# A helical minibinder for a plant protein kinase

The target is a protein-serine/threonine kinase from flowering plants (Mesangiospermae), possibly just one domain of it.

Target sequence: MMEFGARPTERNLLLSAQFLHKELPIRIARRALDLDSLPFGLSHKPAVLKVRDWYLDSFRDIRYFPEVSNQDDELAFTQMIKMIRVRHTNVVPTMALGVQQLKKDLGGTKAFPSGINEIHQFLDRFYMSRIGIRMLIVS

The site is almost entirely helical, with hydrophobic patches set among arginines and neutral polar side chains. The binder is a three-helix minibinder of 71 residues.

Starting sequence: MSDKELLEEVVDGSKDFDKTTEKFIRALERSLARARAADDGSRASRENIRYLERRIAAAKAALAEYKRERQ

Folding the sequences together gives this model.
Amino acid sequence: MMEFGARPTERNLLLSAQFLHKELPIRIARRALDLDSLPFGLSHKPAVLKVRDWYLDSFRDIRYFPEVSNQDDELAFTQMIKMIRVRHTNVVPTMALGVQQLKKDLGGTKAFPSGINEIHQFLDRFYMSRIGIRMLIVS
Amino acid sequence: MSDKELLEEVVDGSKDFDKTTEKFIRALERSLARARAADDGSRASRENIRYLERRIAAAKAALAEYKRERQ
Repeated sequence: MMEFGARPTERNLLLSAQFLHKELPIRIARRALDLDSLPFGLSHKPAVLKVRDWYLDSFRDIRYFPEVSNQDDELAFTQMIKMIRVRHTNVVPTMALGVQQLKKDLGGTKAFPSGINEIHQFLDRFYMSRIGIRMLIVS
Repeated sequence: MSDKELLEEVVDGSKDFDKTTEKFIRALERSLARARAADDGSRASRENIRYLERRIAAAKAALAEYKRERQ
């Protein structure tokens, strides 16, 4: 039964927070695993490890956030999601730095041309998958 | 348990995602239909309708992306 006195906007926000509380840890975990599986040693570059730690922190924040059952819970959950958005502000440029670190360690693009294309294709898929997460948390 | 093993366990346990997202979309679509029927032209009514439209679009996009990853 819908709670007596709950307004439609409050109910819609609560429904969305409950969905995200359940869903976002799964999608964030998938992205973190993708970062562990980058080829040519990219996963171990300092910049990539930093991005991976952001994803792990965000995964834990959401996974261990308690059940969202009322408006006060929804407000606290939304503030946490806003903090997570800020944490991830620099994912794209930090991943680009990671590729630069790899290029330097491997002797530049001319020594590794086919691998660089493979890495950029992986990053494009990673960034496209990230768009889905960002679309879910815009409200 | 290592961080990687925990992440793998969570991802492997997510096989119900598409059903959960479809139920969420259906719930929002019912709310949208009610909001449109009750629309009195106020800013509050229009804001609620626009919120629901954006949320439904985002959930549908996320579902489509999830299905591509599973293929």

Every structure and effect described here is computed, and none comes from a binding experiment. At the start, binder helix 1 covers target Ile26, Ala29, Leu33, Leu56 and Phe59. Helix 2 lies along target Leu15 and Phe19, while helix 3 runs from target Asn12 past Met135 to Arg31. Each variant makes one or more swaps in the parent, the best design so far, and is compared with it.

1. With S14W, computed binding goes down. Binder Ser14 sits in the loop after helix 1, against target Ile26. An indole may be too bulky there, but the variant cannot be placed reliably, so crowding is only an inference.

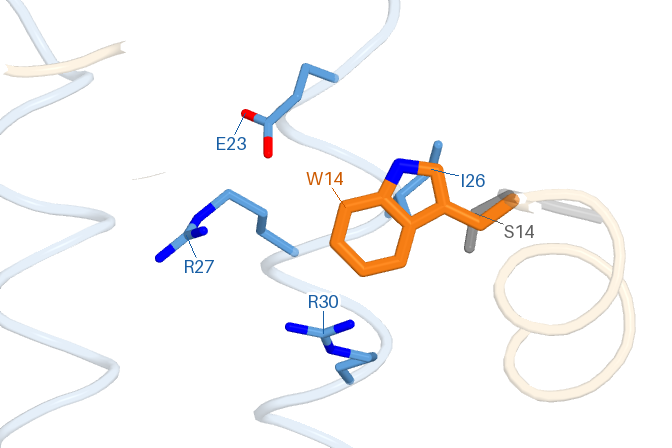
S14W beside target Glu23, Ile26, Arg27 and Arg30, with the old side chain gray, the new one orange and target residues blue. These views use one predicted model apiece and draw its polar contacts as dashes; the discussion ignores those that don't recur across predictions.

2. Together, L7K, V10E and N48E are predicted to be harmful. In the parent, Leu7 and Val10 cover the hydrophobic patch around target Phe59, and Asn48 hydrogen-bonds to target Asn12. No dependable pose emerges. Burying charges in that patch is a plausible cost, though no swap is tested alone.

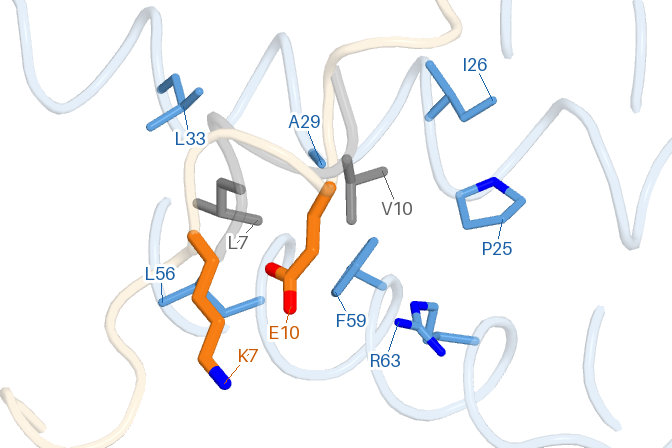
V10E and L7K with target Ile26, Ala29, Leu33, Leu56 and Phe59.

3. The variant with F17N, F24W and A62Q is far less likely to bind, by the model. The parent's Phe17 rests on target Glu23, its Phe24 on target Leu15, Ser16 and Phe19, and its Ala62 on target Leu136. Losing one ring while enlarging two other contact residues may spoil the fit, but the new arrangement is too uncertain to read.

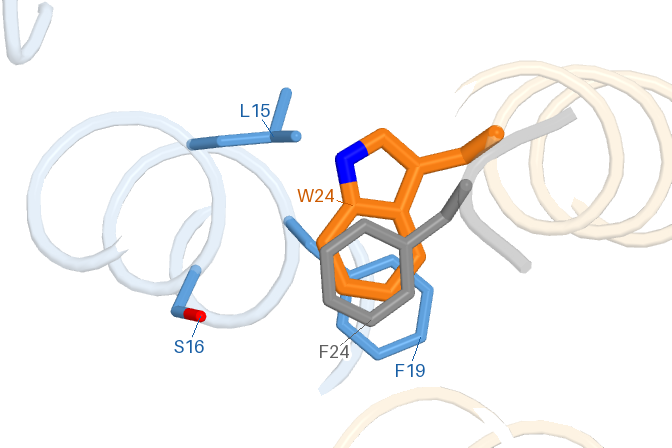
F24W with target Leu15, Ser16 and Phe19.

4. A61L is expected to enhance affinity. Binder Ala61, on helix 3, has no stable partner, whereas leucine reaches target Met135. The added hydrophobic contact seems to outweigh a lost hydrogen bond between binder Glu65 and target Ser129. This variant becomes the parent.

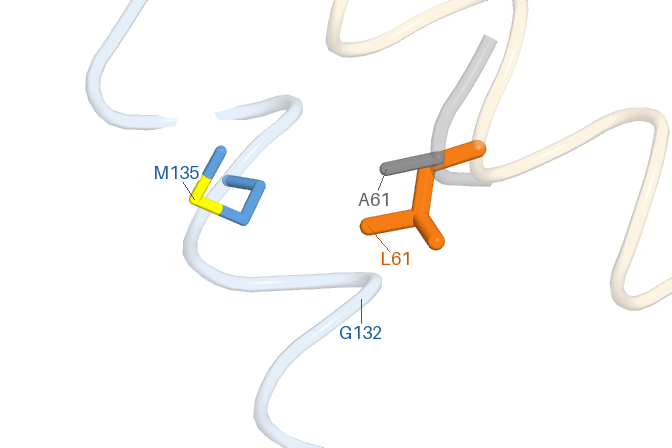
A61L with target Gly132 and Met135.

5. Combining S14F, D16N and E69R sends computed binding sharply down. The parent's Ser14 touches target Ile26, its Asp16 has no regular contact, and its Glu69 forms a salt bridge with target Arg31. Charge repulsion and another large ring in the loop are both suspects, with no trustworthy pose to decide between them.

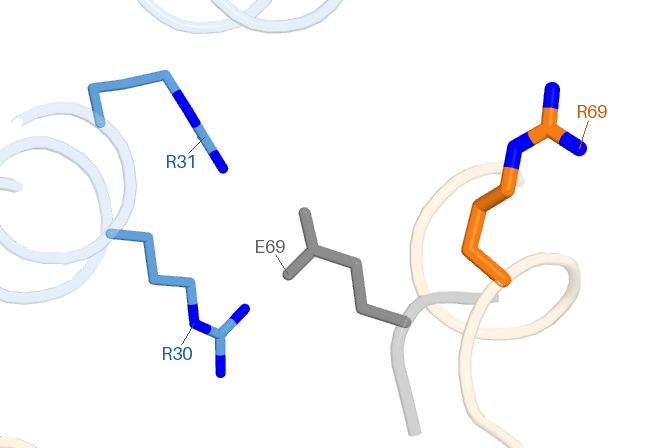
E69R laid onto the parent's pose, with target Arg30 and Arg31.

6. F24Y, S31N, A44S and R55K are predicted to be helpful as a set. Binder Tyr24 keeps the ring's packing, and its hydroxyl suits the polar target Ser16, adding a hydrogen bond. Binder Arg55 bonds to that serine and the target Leu136 backbone; lysine instead lies against target Ser16 and Ser139 and bonds to the latter's backbone. Binder Asn31 preserves the bond to target Asn12, which binder Asn48 also engages again, while binder Ser44 has no steady partner. Credit cannot be divided, and all four swaps are carried forward.

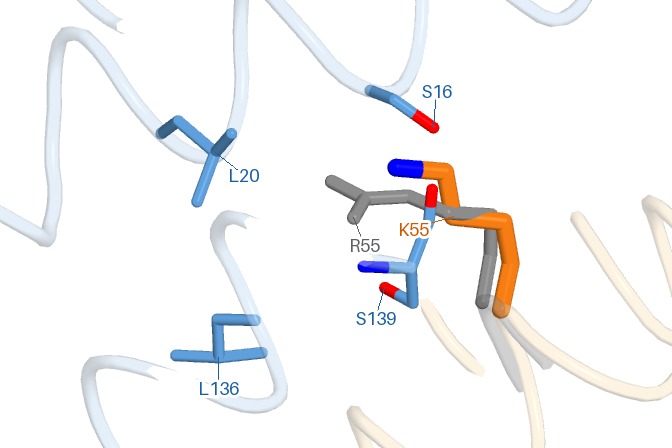
R55K with target Ser16, Leu20, Leu136 and Ser139.

7. R54K is expected to reduce affinity. Binder Arg54, on helix 3, only grazes target Ser139, and lysine makes no lasting contact. So small a difference does not really explain the result.

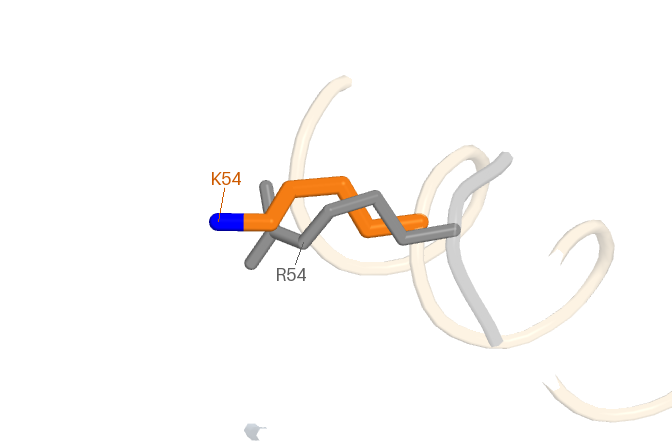
R54K, with no target residue near enough to draw.

8. After V10L, computed binding goes down. Leucine keeps valine's contacts with target Ile26 and Phe59 and adds target Pro25, but the backbone of binder Ala62 loses its hydrogen bond to target Arg27. Perhaps extra bulk under helix 1 changes how the whole bundle sits.

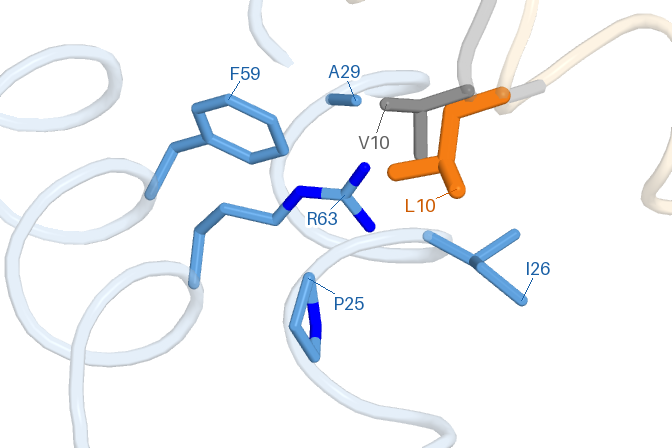
V10L with target Pro25, Ile26 and Phe59.

9. The combination of L7F, L52I and E65K is predicted to be very harmful. Binder Phe7 adds target Ala32 to leucine's contacts, and binder Ile52 stays against target Asn12. Binder Lys65 gives up glutamate's hydrogen bond to target Ser129 and merely brushes nearby residues. The bonds from binder Asn48 and Ala62 also vanish, suggesting that wider packing cannot repay the polar losses.

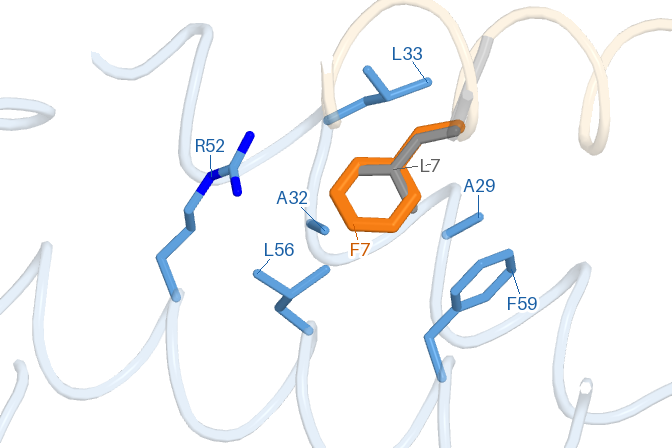
L7F with target Ala29, Ala32, Leu33, Leu56 and Phe59.

10. A62G alone makes the design much less likely to bind, by the model. Binder Ala62 nestles against target Leu136 while its backbone bonds to target Arg27; glycine retains only a faint touch on that arginine. The methyl group probably supplies both packing and helix stability.

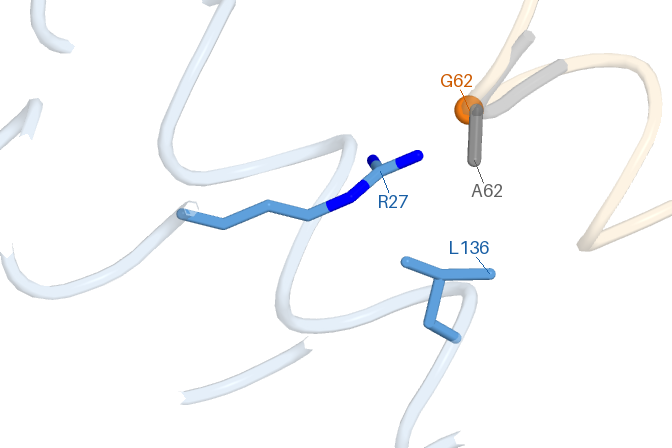
A62G with target Arg27 and Leu136.

11. With S14M, L52Q and E65M, computed binding drops steeply. Binder Met14 still meets target Ile26, and binder Met65 trades the bond to target Ser129 for packing on target Met128 and Ile131. Binder Gln52 gains a hydrogen bond to target Asn12, but binder Asn31 and Asn48 lose theirs. The new amide may compete with that network, though the other swaps could matter as much.

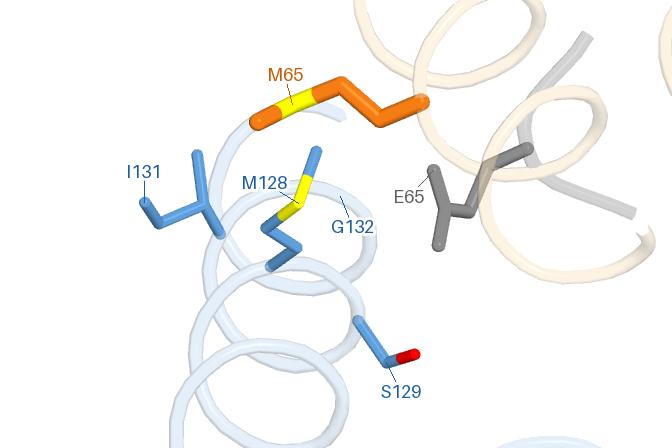
E65M with target Met128, Ser129, Ile131 and Gly132.

12. L6I, L7M, R54Q and K55R are together expected to reduce affinity. On helix 1, Ile6 adds target Arg63 and Met7 adds target Ala32. On helix 3, Gln54 loses the slight touch on target Ser139, and Arg55 shifts its backbone partners to target Met135, Leu136 and Val138. Binder Ala62 again loses its bond to target Arg27, which may offset these new contacts.

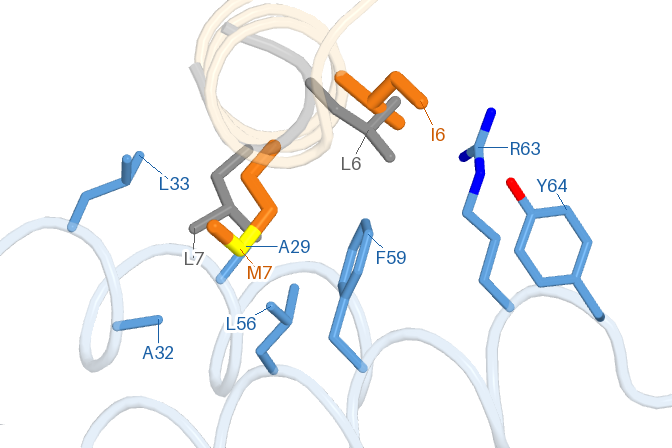
L7M and L6I with target Ala32, Leu33, Phe59 and Arg63.

13. D3E, F17Y, A58I and L61A are predicted to be strongly harmful. Binder Glu3 keeps the salt bridge to target Arg60 but leaves target Leu56. The binder's ring at 17 moves from target Glu23 and Arg27 to Lys22 and Ile26, and binder Ile58 adds target Leu136. L61A removes the contact with target Met135 gained in variant 4, so it probably accounts for part of the fall.

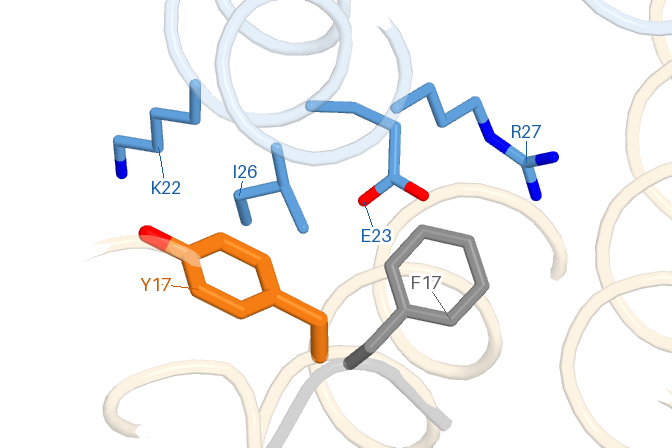
F17Y with target Lys22, Glu23, Ile26 and Arg27.

14. A variant carrying L52F, K55R, L63F and Y66K is less likely to bind, by the model. Binder Phe52 extends to target Pro8, Arg55 keeps the bond to the target Ser139 backbone, and Phe63, like leucine, hardly reaches target Arg27. Binder Lys66 exchanges packing on target Arg30 for a salt bridge with target Glu23. Binder Asn31 loses its bond to target Asn12, but the contacts point to no single cause.

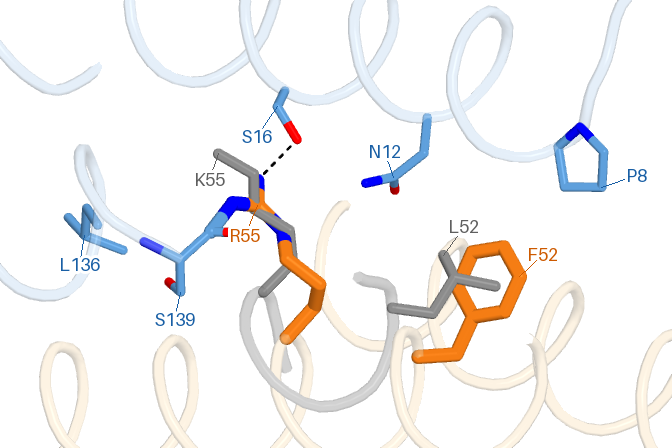
K55R and L52F with target Pro8, Asn12, Ser16 and Ser139.

15. L52R by itself is expected to reduce affinity greatly. Arginine replaces leucine's packing against target Asn12 with a hydrogen bond. Meanwhile binder Asn48 loses its own bond to that residue, and binder Tyr51 comes off target Leu13. As with glutamine, a long polar side chain here appears to disturb its neighbours.

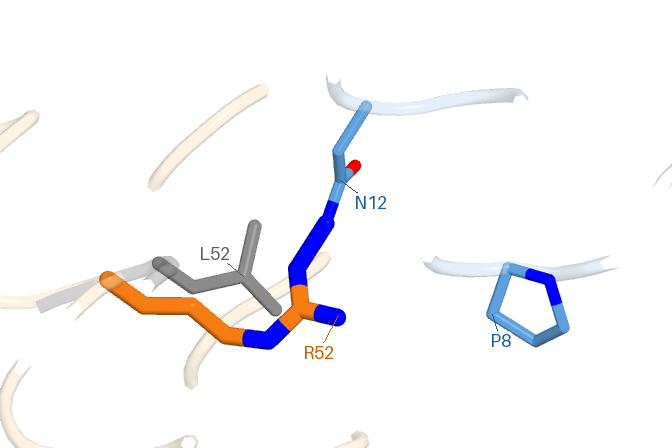
L52R with target Pro8 and Asn12.

16. With L28M, L52G and Y66Q, computed binding goes up. Binder Met28 keeps target Leu15 and also reaches target Asn12, which binder Gly52 no longer touches, so glycine may be making room for methionine. Binder Gln66 gives up tyrosine's packing on target Arg30 and hydrogen-bonds to target Arg27, a natural partner for an amide oxygen. None is tested alone, and all three are kept.

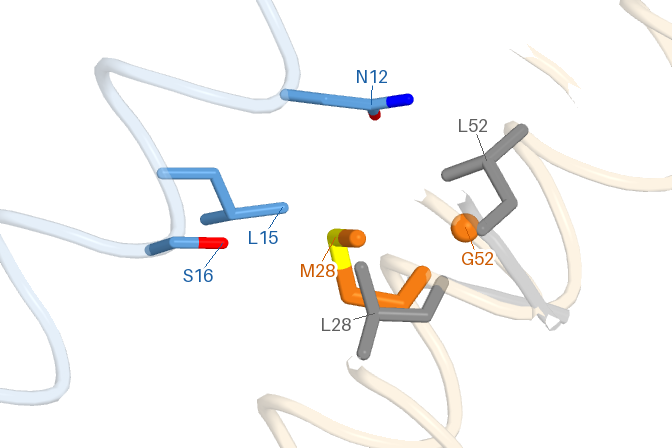
L28M and L52G with target Asn12, Leu15 and Ser16.

Variant 16 is the best design overall, with predicted binding far above the start. It carries F24Y, L28M, S31N, A44S, L52G, R55K, A61L and Y66Q.

Final sequence: MSDKELLEEVVDGSKDFDKTTEKYIRAMERNLARARAADDGSRSSRENIRYGERKIAAAKLALAEQKRERQ

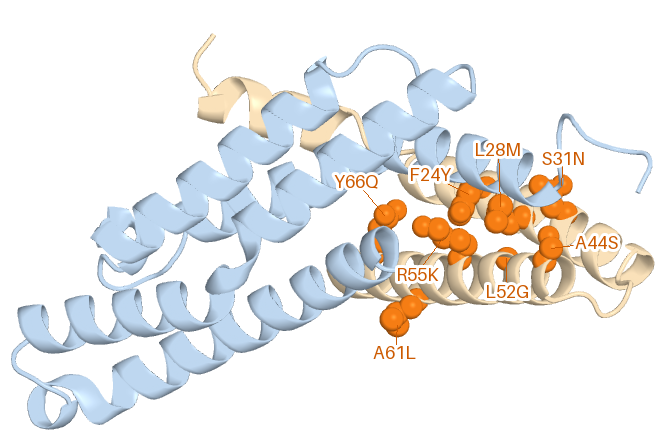
The final complex, with the target pale blue, the binder pale orange and side chains that differ from the start as orange spheres.

For this target, the predictions favor modest aliphatic side chains at binder positions 7, 10 and 11, over the patch formed by target Ile26, Leu33 and Phe59. They favor binder Leu61 against target Met135, and binder Ala62 against target Leu136 with its backbone bonded to target Arg27. Aromatic rings at binder 17 and 24 carry much of helix 2's contact, amides at 31 and 48 hold target Asn12, and acids at 3 and 69 meet target arginines. Binder Tyr24, Met28, Asn31, Gly52, Lys55 and Gln66 are supported only in combination.

The predictions disfavor bulk at binder 10 and 14, glycine at 62, lysine at 54 and long polar side chains at 52. Less certainly, they also disfavor charges in the hydrophobic patch and charge reversals at binder 65 and 69. An added contact is no guarantee of better predicted binding, particularly when it costs hydrogen bonds to target Asn12 or Arg27.